# Reading a nanobody interface, one design at a time

The starting design is a 126-residue nanobody, modelled against a largely helical surface of a RyR domain-containing protein from Adlercreutzia. All structures and binding effects here are predicted by computer, with none measured in a laboratory.

Target sequence: MLPFSYSCAAFTASEVECLAILEHRRWLRERQHAGWRYGVMKDVATKRSPYLVPWEELPDRAKEWNRSAVRSIPSLLASVNLAVVK

Starting nanobody: DVQLVESGGGLVQAGGSLRVSCAASGRTSSILAMGWFRQAPGKEREFVAAIASYYDDEYYADSVKGRFTISRDSAKNTVYLQMNSLKPEDTAVYYCAASRFYLRSLVSSAALYNYWGQGTQVTVSS

Numbering runs sequentially along each chain, without an antibody numbering scheme. Of the nanobody's three binding loops, CDR1 rests L32 against target S68. CDR2 places Y54 and Y55 around target W27, W65 and N66, while D56 and E58 meet target K42. CDR3 lays F101, L103 and L112 against target L76, and its R104 forms a salt bridge with target E30.

Mutations are always in the nanobody. Each design is made from, and compared with, the best so far, called the working design.

## 1. Y55M and Y102V

Q: Do Y55M and Y102V compromise recognition of the target?

A: Yes, predicted recognition is compromised. Y55 hydrogen-bonds to target H24 and N66 and nestles against H24, W27, Y51 and W65, whereas Y102 only grazes the target. Methionine lacks both ring and hydroxyl, a plausible cause, but the mutant has no reliable pose to inspect.

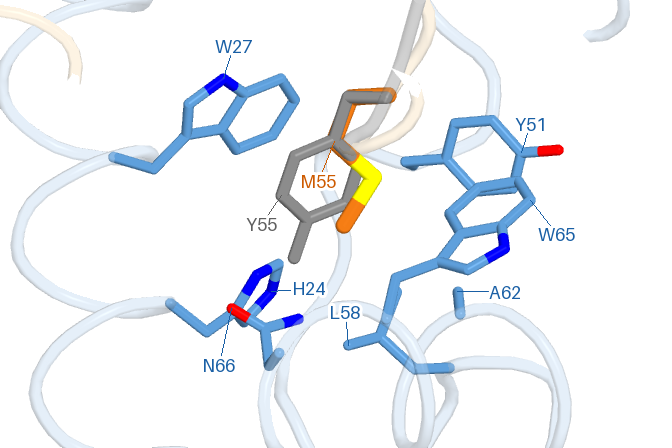
Y55M near target H24, W27 and N66, with the old side chain gray, the new one orange and target residues blue. The close-ups each come from a single predicted structure, whose polar contacts are dashed; only those that persist from model to model count as bonds in the text.

## 2. E58P, L103F and R104Q

Q: With E58P, L103F and R104Q, would you expect a stronger or weaker binder?

A: Neither; the prediction is comparable. P58 gives up the salt bridge to target K42, but nanobody D57 forms one, perhaps compensating. F103 keeps leucine's contacts with target I73 and L76. Q104 trades a salt bridge to target E30 for hydrogen bonds to E30 and R26.

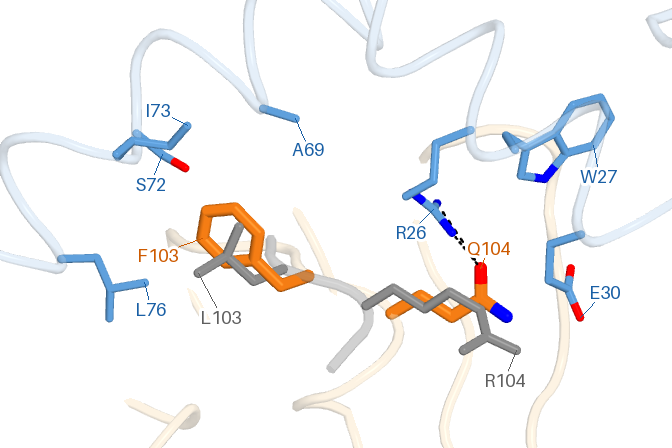
R104Q and L103F with target R26, E30, I73 and L76.

## 3. Y55L and R104S

Q: Does the Y55L, R104S variant retain less affinity than the working design?

A: Yes, it is predicted to retain less, and its placement is uncertain. Leucine cannot supply tyrosine's hydrogen bonds, and serine cannot replace arginine's salt bridge to target E30. Either loss could matter.

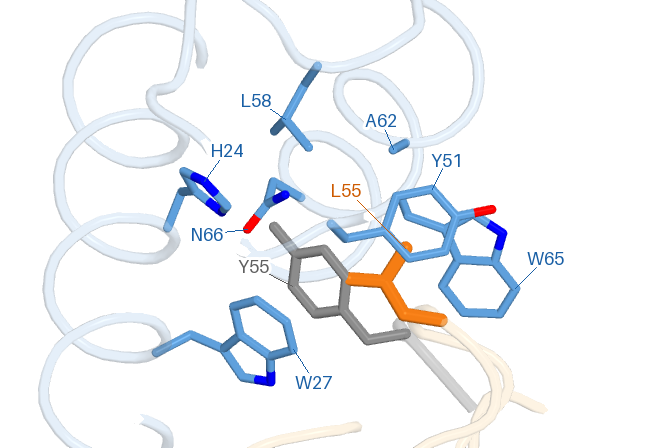
Y55L among target H24, W27, Y51 and N66.

## 4. L32V, Y55F and D56Y

Q: Do L32V, Y55F and D56Y reduce affinity?

A: Yes, predicted affinity falls, and no dependable pose emerges. F55 keeps the ring but lacks the hydroxyl, suggesting that the bonds to target H24 and N66 matter. However, shortening L32 beside target S68 or enlarging D56 beside K42 could also be responsible.

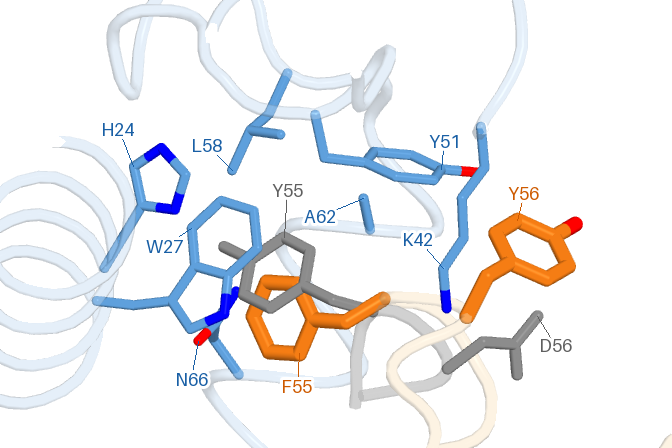
Y55F and D56Y near target H24, K42 and N66.

## 5. Y55W, E58Q and L103M

Q: Is the Y55W, E58Q, L103M variant predicted to be the better binder?

A: No, it is predicted worse, with its position unresolved. Tryptophan is bulkier than tyrosine and may fit poorly between target H24 and W27. Q58 also removes the charge facing target K42, and M103 puts a more flexible chain at the hydrophobic contact with I73 and L76.

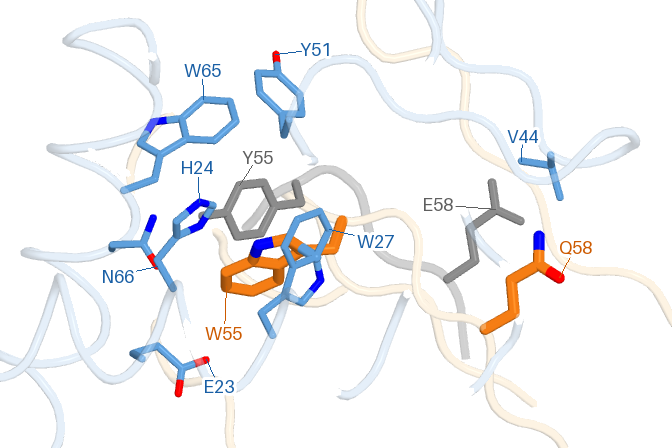
Y55W and E58Q with target H24, W27, V44 and W65.

## 6. Y54R, Y102K and L112W

Q: Is binding impaired by Y54R, Y102K and L112W?

A: No, predicted binding is preserved. R54 loses tyrosine's contact with target W27, keeps a hydrogen bond to N66 and gains a salt bridge to E23, though the positive target R26 nearby may offset that. K102 makes no lasting contact, and W112 still leans on target L76.

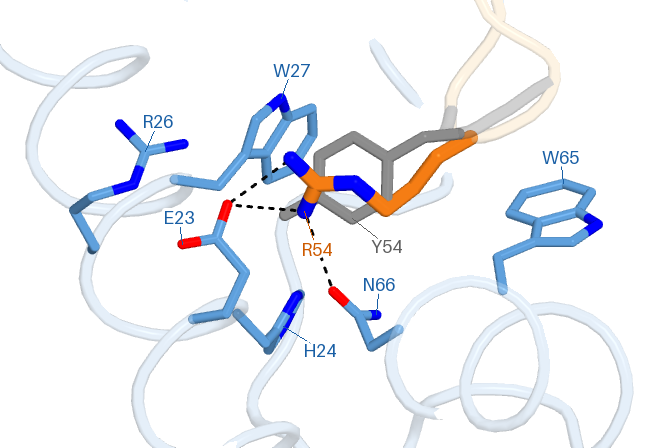
Y54R beside target E23, R26 and N66.

## 7. D56S, D57S and L106I

Q: Do D56S, D57S and L106I compromise recognition?

A: No, modelled recognition is essentially unaffected. Position 56 bonds to target K42 through its backbone, which serine can do equally well. S57 lets go of target W27, and I106 loses a faint touch on L76, so these contacts appear dispensable here.

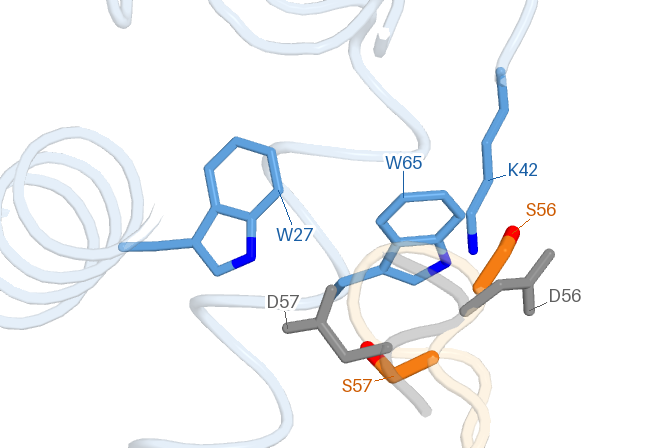
D56S and D57S near target W27 and K42.

## 8. S53R and Y54V

Q: Would you expect S53R and Y54V to give a stronger or weaker binder?

A: Much stronger, by prediction, and this becomes the working design. R53 lies against target W65, which serine only brushed; arginine's long chain and flat tip suit an aromatic face. V54 keeps touching target W65 and N66 but gives up tyrosine's hydrogen bonds. Nanobody L32 also reaches W65, while R104 loses its salt bridge to target E30. Better coverage of W65 or relief of crowding at 54 may explain the gain, but the two mutations are not separated.

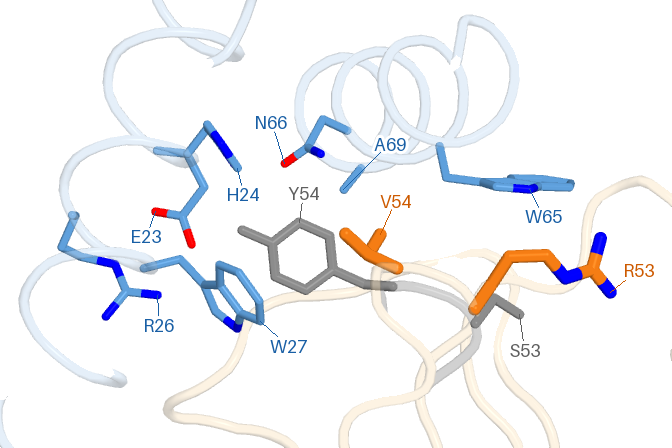
Y54V and S53R around target E23, W65 and N66.

## 9. L32F and L103Q

Q: Does the L32F, L103Q variant retain less affinity than the working design?

A: Yes, its computed affinity is lower. F32 leaves target W65 and spreads across S68, A69 and S72. Polar Q103 loses target I73 and scarcely reaches L76, probably a poor match for that hydrophobic patch.

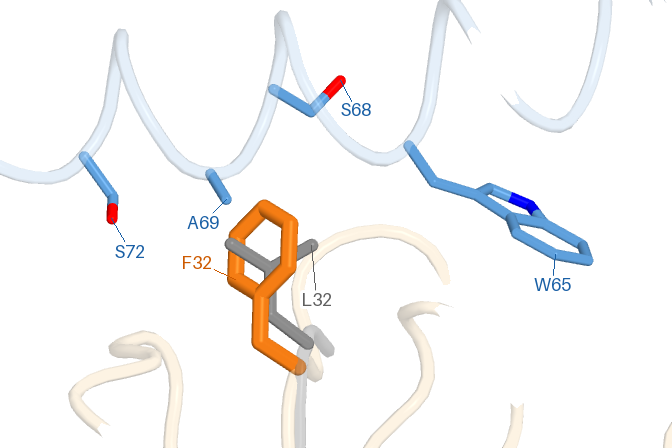
L32F with target W65, S68, A69 and S72.

## 10. Y55E and F101P

Q: Do Y55E and F101P reduce affinity?

A: Yes, predicted affinity decreases. E55 still hydrogen-bonds to target H24 and N66, but loses the ring's packing against H24 and Y51. P101 keeps target L76 while losing S72 and S75. Hydrogen bonds alone may be insufficient at 55, although proline could also distort CDR3.

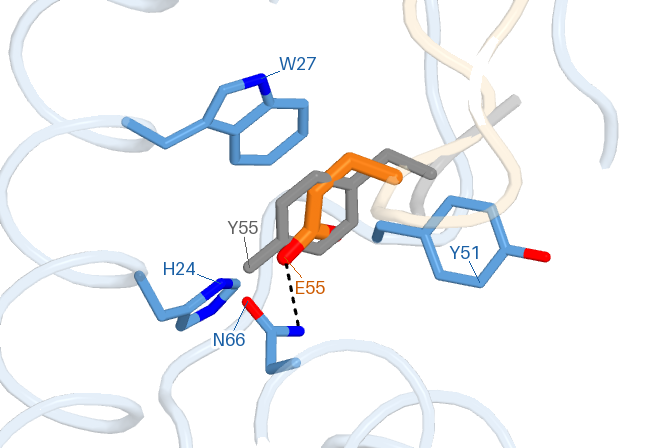
Y55E among target H24, W27, Y51 and N66.

## 11. R53W and E58W

Q: Is the R53W, E58W variant predicted to be the better binder?

A: No, it is predicted far worse. Despite its size, W53 only skims target W65, and nanobody L32 loses that residue too. W58 replaces the salt bridge to target K42 with packing against K42 and V44. The added bulk may unsettle how CDR2 sits.

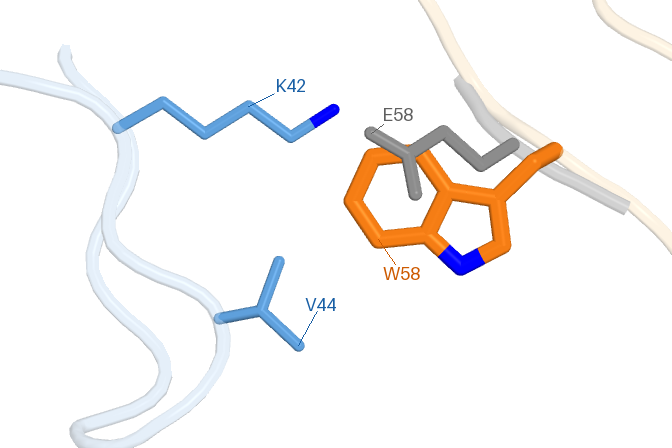
E58W beside target K42 and V44.

## 12. V54A and R104Y

Q: Is binding impaired by V54A and R104Y?

A: Not at all; predicted binding is enhanced, and both mutations enter the working design. A54 keeps target W65 but loses N66. Y104 rests against target R26, where arginine had put like charges together, so relieved repulsion may contribute. Nanobody Y55 gains contact with target W65 and a backbone hydrogen bond to K42, while E58 loses its salt bridge.

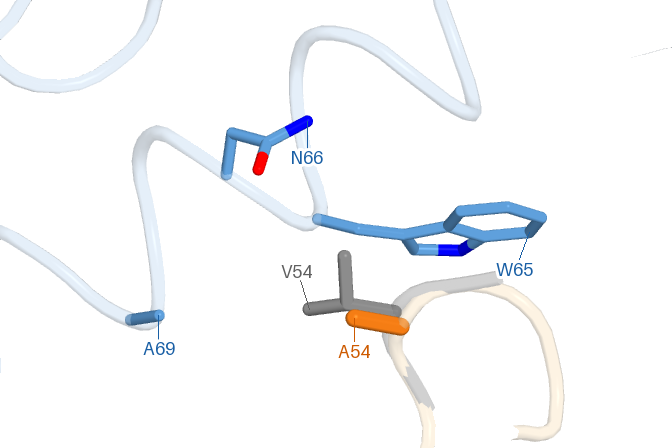
V54A near target W65, N66 and A69.

## 13. A54K, F101G and L112I

Q: Do A54K, F101G and L112I compromise recognition?

A: No, predicted recognition improves, and all three are carried forward. K54 extends along target W65, forms a salt bridge with E23 and hydrogen-bonds to N66, despite the nearby positive R26. G101 gives up most of phenylalanine's contact with target S75 and L76, while I112 keeps L76. Nanobody E58 regains its salt bridge, and L103 gains target I73. Lysine's polar contacts are a plausible contributor, though none of these mutations is tested alone.

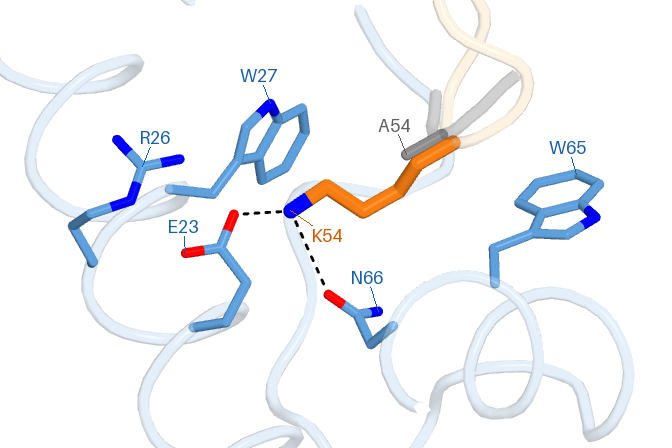
A54K with target E23, R26, W65 and N66.

## 14. E58L and Y104S

Q: With E58L and Y104S, would you expect a stronger or weaker binder?

A: Neither; it is modelled as comparable, so the working design stays. L58 forfeits the salt bridge to target K42, and S104 hardly reaches R26. Neither contact seems essential, although a regained backbone bond from nanobody Y55 to K42 may compensate.

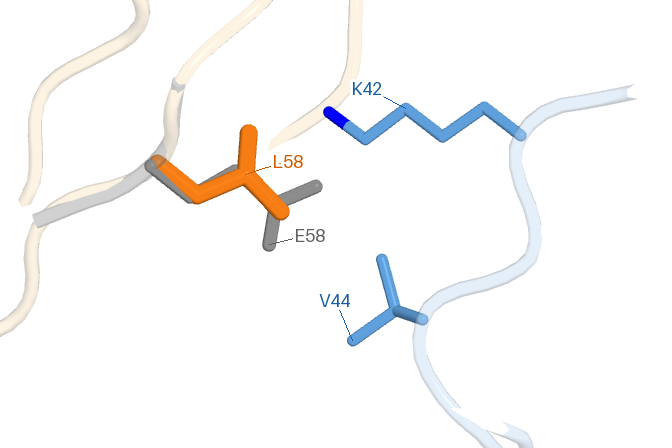
E58L near target K42 and V44.

## 15. Y55Q and E58I

Q: Does the Y55Q, E58I variant retain less affinity than the working design?

A: Yes, far less is predicted. Q55 touches target W27 and Y51 but loses W65 and the hydrogen bonds to H24 and N66. I58 makes no stable contact. Since the previous design tolerates losing the salt bridge at 58, the missing tyrosine is the likelier cause.

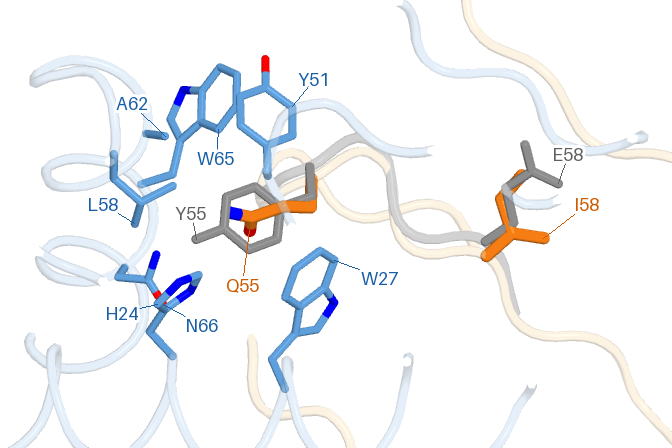
Y55Q and E58I, with target H24, W27, Y51 and N66.

## 16. R100P and S109R

Q: Do R100P and S109R reduce affinity?

A: No, predicted affinity holds steady. Before and after, CDR3 position 100 only brushes target S72, and 109 only brushes V80. Such marginal contact probably explains why sharp changes in chemistry matter so little.

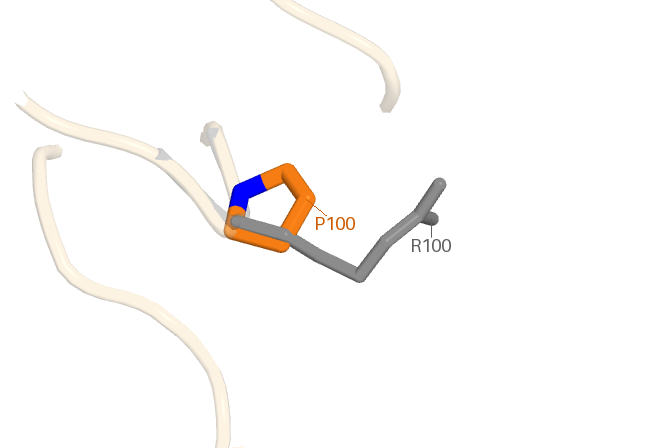
R100P, with no target residue close enough to be drawn.

## 17. R53L and A111H

Q: Is the R53L, A111H variant predicted to be the better binder?

A: No, it is predicted comparable. L53 sits against target W65 as arginine does, suggesting that packing matters more than charge here. H111, like alanine, stays at the fringe of target S79 and V80.

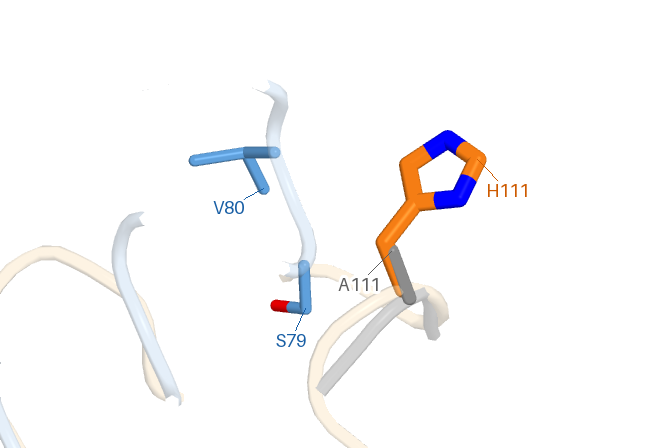
A111H near target S79 and V80.

## 18. R53K and K54F

Q: Is binding impaired by R53K and K54F?

A: Yes, predicted binding is severely impaired. K53 keeps the charge but little of the contact with target W65. F54 adds packing against target W27, yet cannot make the salt bridge to E23 or the hydrogen bond to N66. Nanobody Y55 also loses packing against target H24, so the new ring may disturb its neighbor.

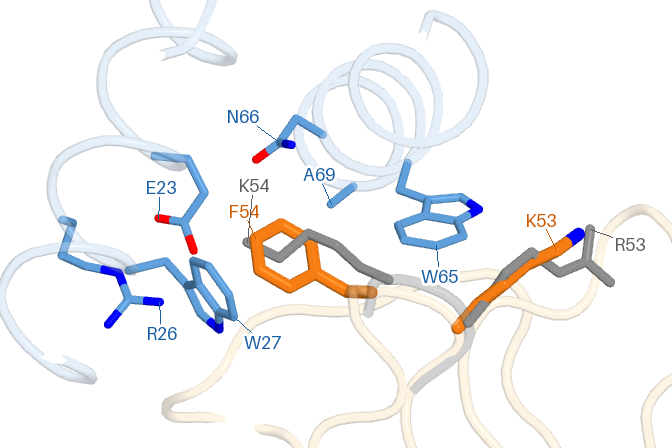
K54F and R53K around target E23, W27, W65 and N66.

## 19. K54I and I112V

Q: Do K54I and I112V compromise recognition?

A: Yes, predicted recognition suffers. I54 keeps only target W65, abandoning E23 and N66. V112 still meets target L76, so the lost polar contacts at 54 are the more evident explanation.

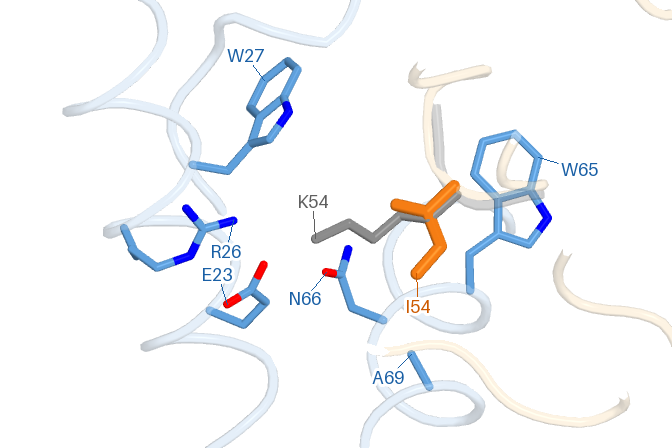
K54I beside target E23, W65 and N66.

## What this target wants from a binder

Design 13 is the best overall, carrying S53R, Y54K, F101G, R104Y and L112I relative to the start. It is predicted to bind far better, with a confidently modelled interface.

Final nanobody: DVQLVESGGGLVQAGGSLRVSCAASGRTSSILAMGWFRQAPGKEREFVAAIARKYDDEYYADSVKGRFTISRDSAKNTVYLQMNSLKPEDTAVYYCAASRGYLYSLVSSAAIYNYWGQGTQVTVSS

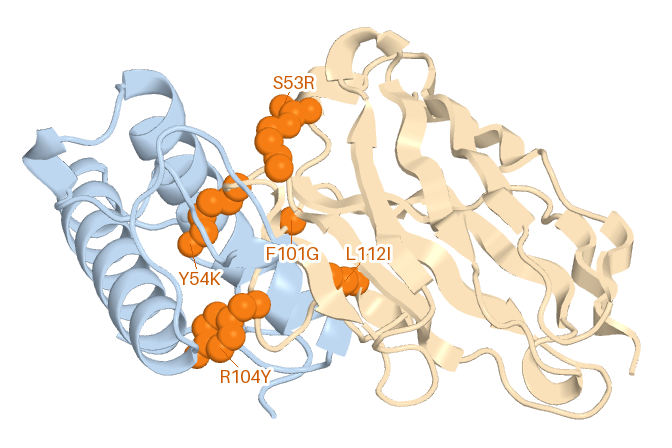
The final complex, with the target pale blue, the nanobody pale orange and side chains that differ from the start as orange spheres.

The predictions favor an interface carried by CDR2. Tyrosine at 55 combines a ring against target H24, W27, Y51 and W65 with hydrogen bonds to H24 and N66. Every design replacing it fares worse, though each carries other mutations too.

At 53, they favor a side chain that lies against target W65, as arginine and leucine do; designs with tryptophan or lysine lose most of that contact and fare far worse. At 54, they favor lysine reaching target E23 and N66. Valine and alanine also appear in improved designs, but those replacing lysine with phenylalanine or isoleucine fall back.

In support, they favor leucine at 32 beside target S68 and hydrophobic residues at 103 and 112 facing I73 and L76. At 104, a neutral residue avoids like charge near target R26. The salt bridge from 58 to target K42 and the ring at 101 appear optional, and positions 100, 109 and 111 tolerate the changes tried.

The main things to avoid, by these predictions, are replacing Y55, adding bulky rings at 53 or 54, and putting a polar side chain at 103.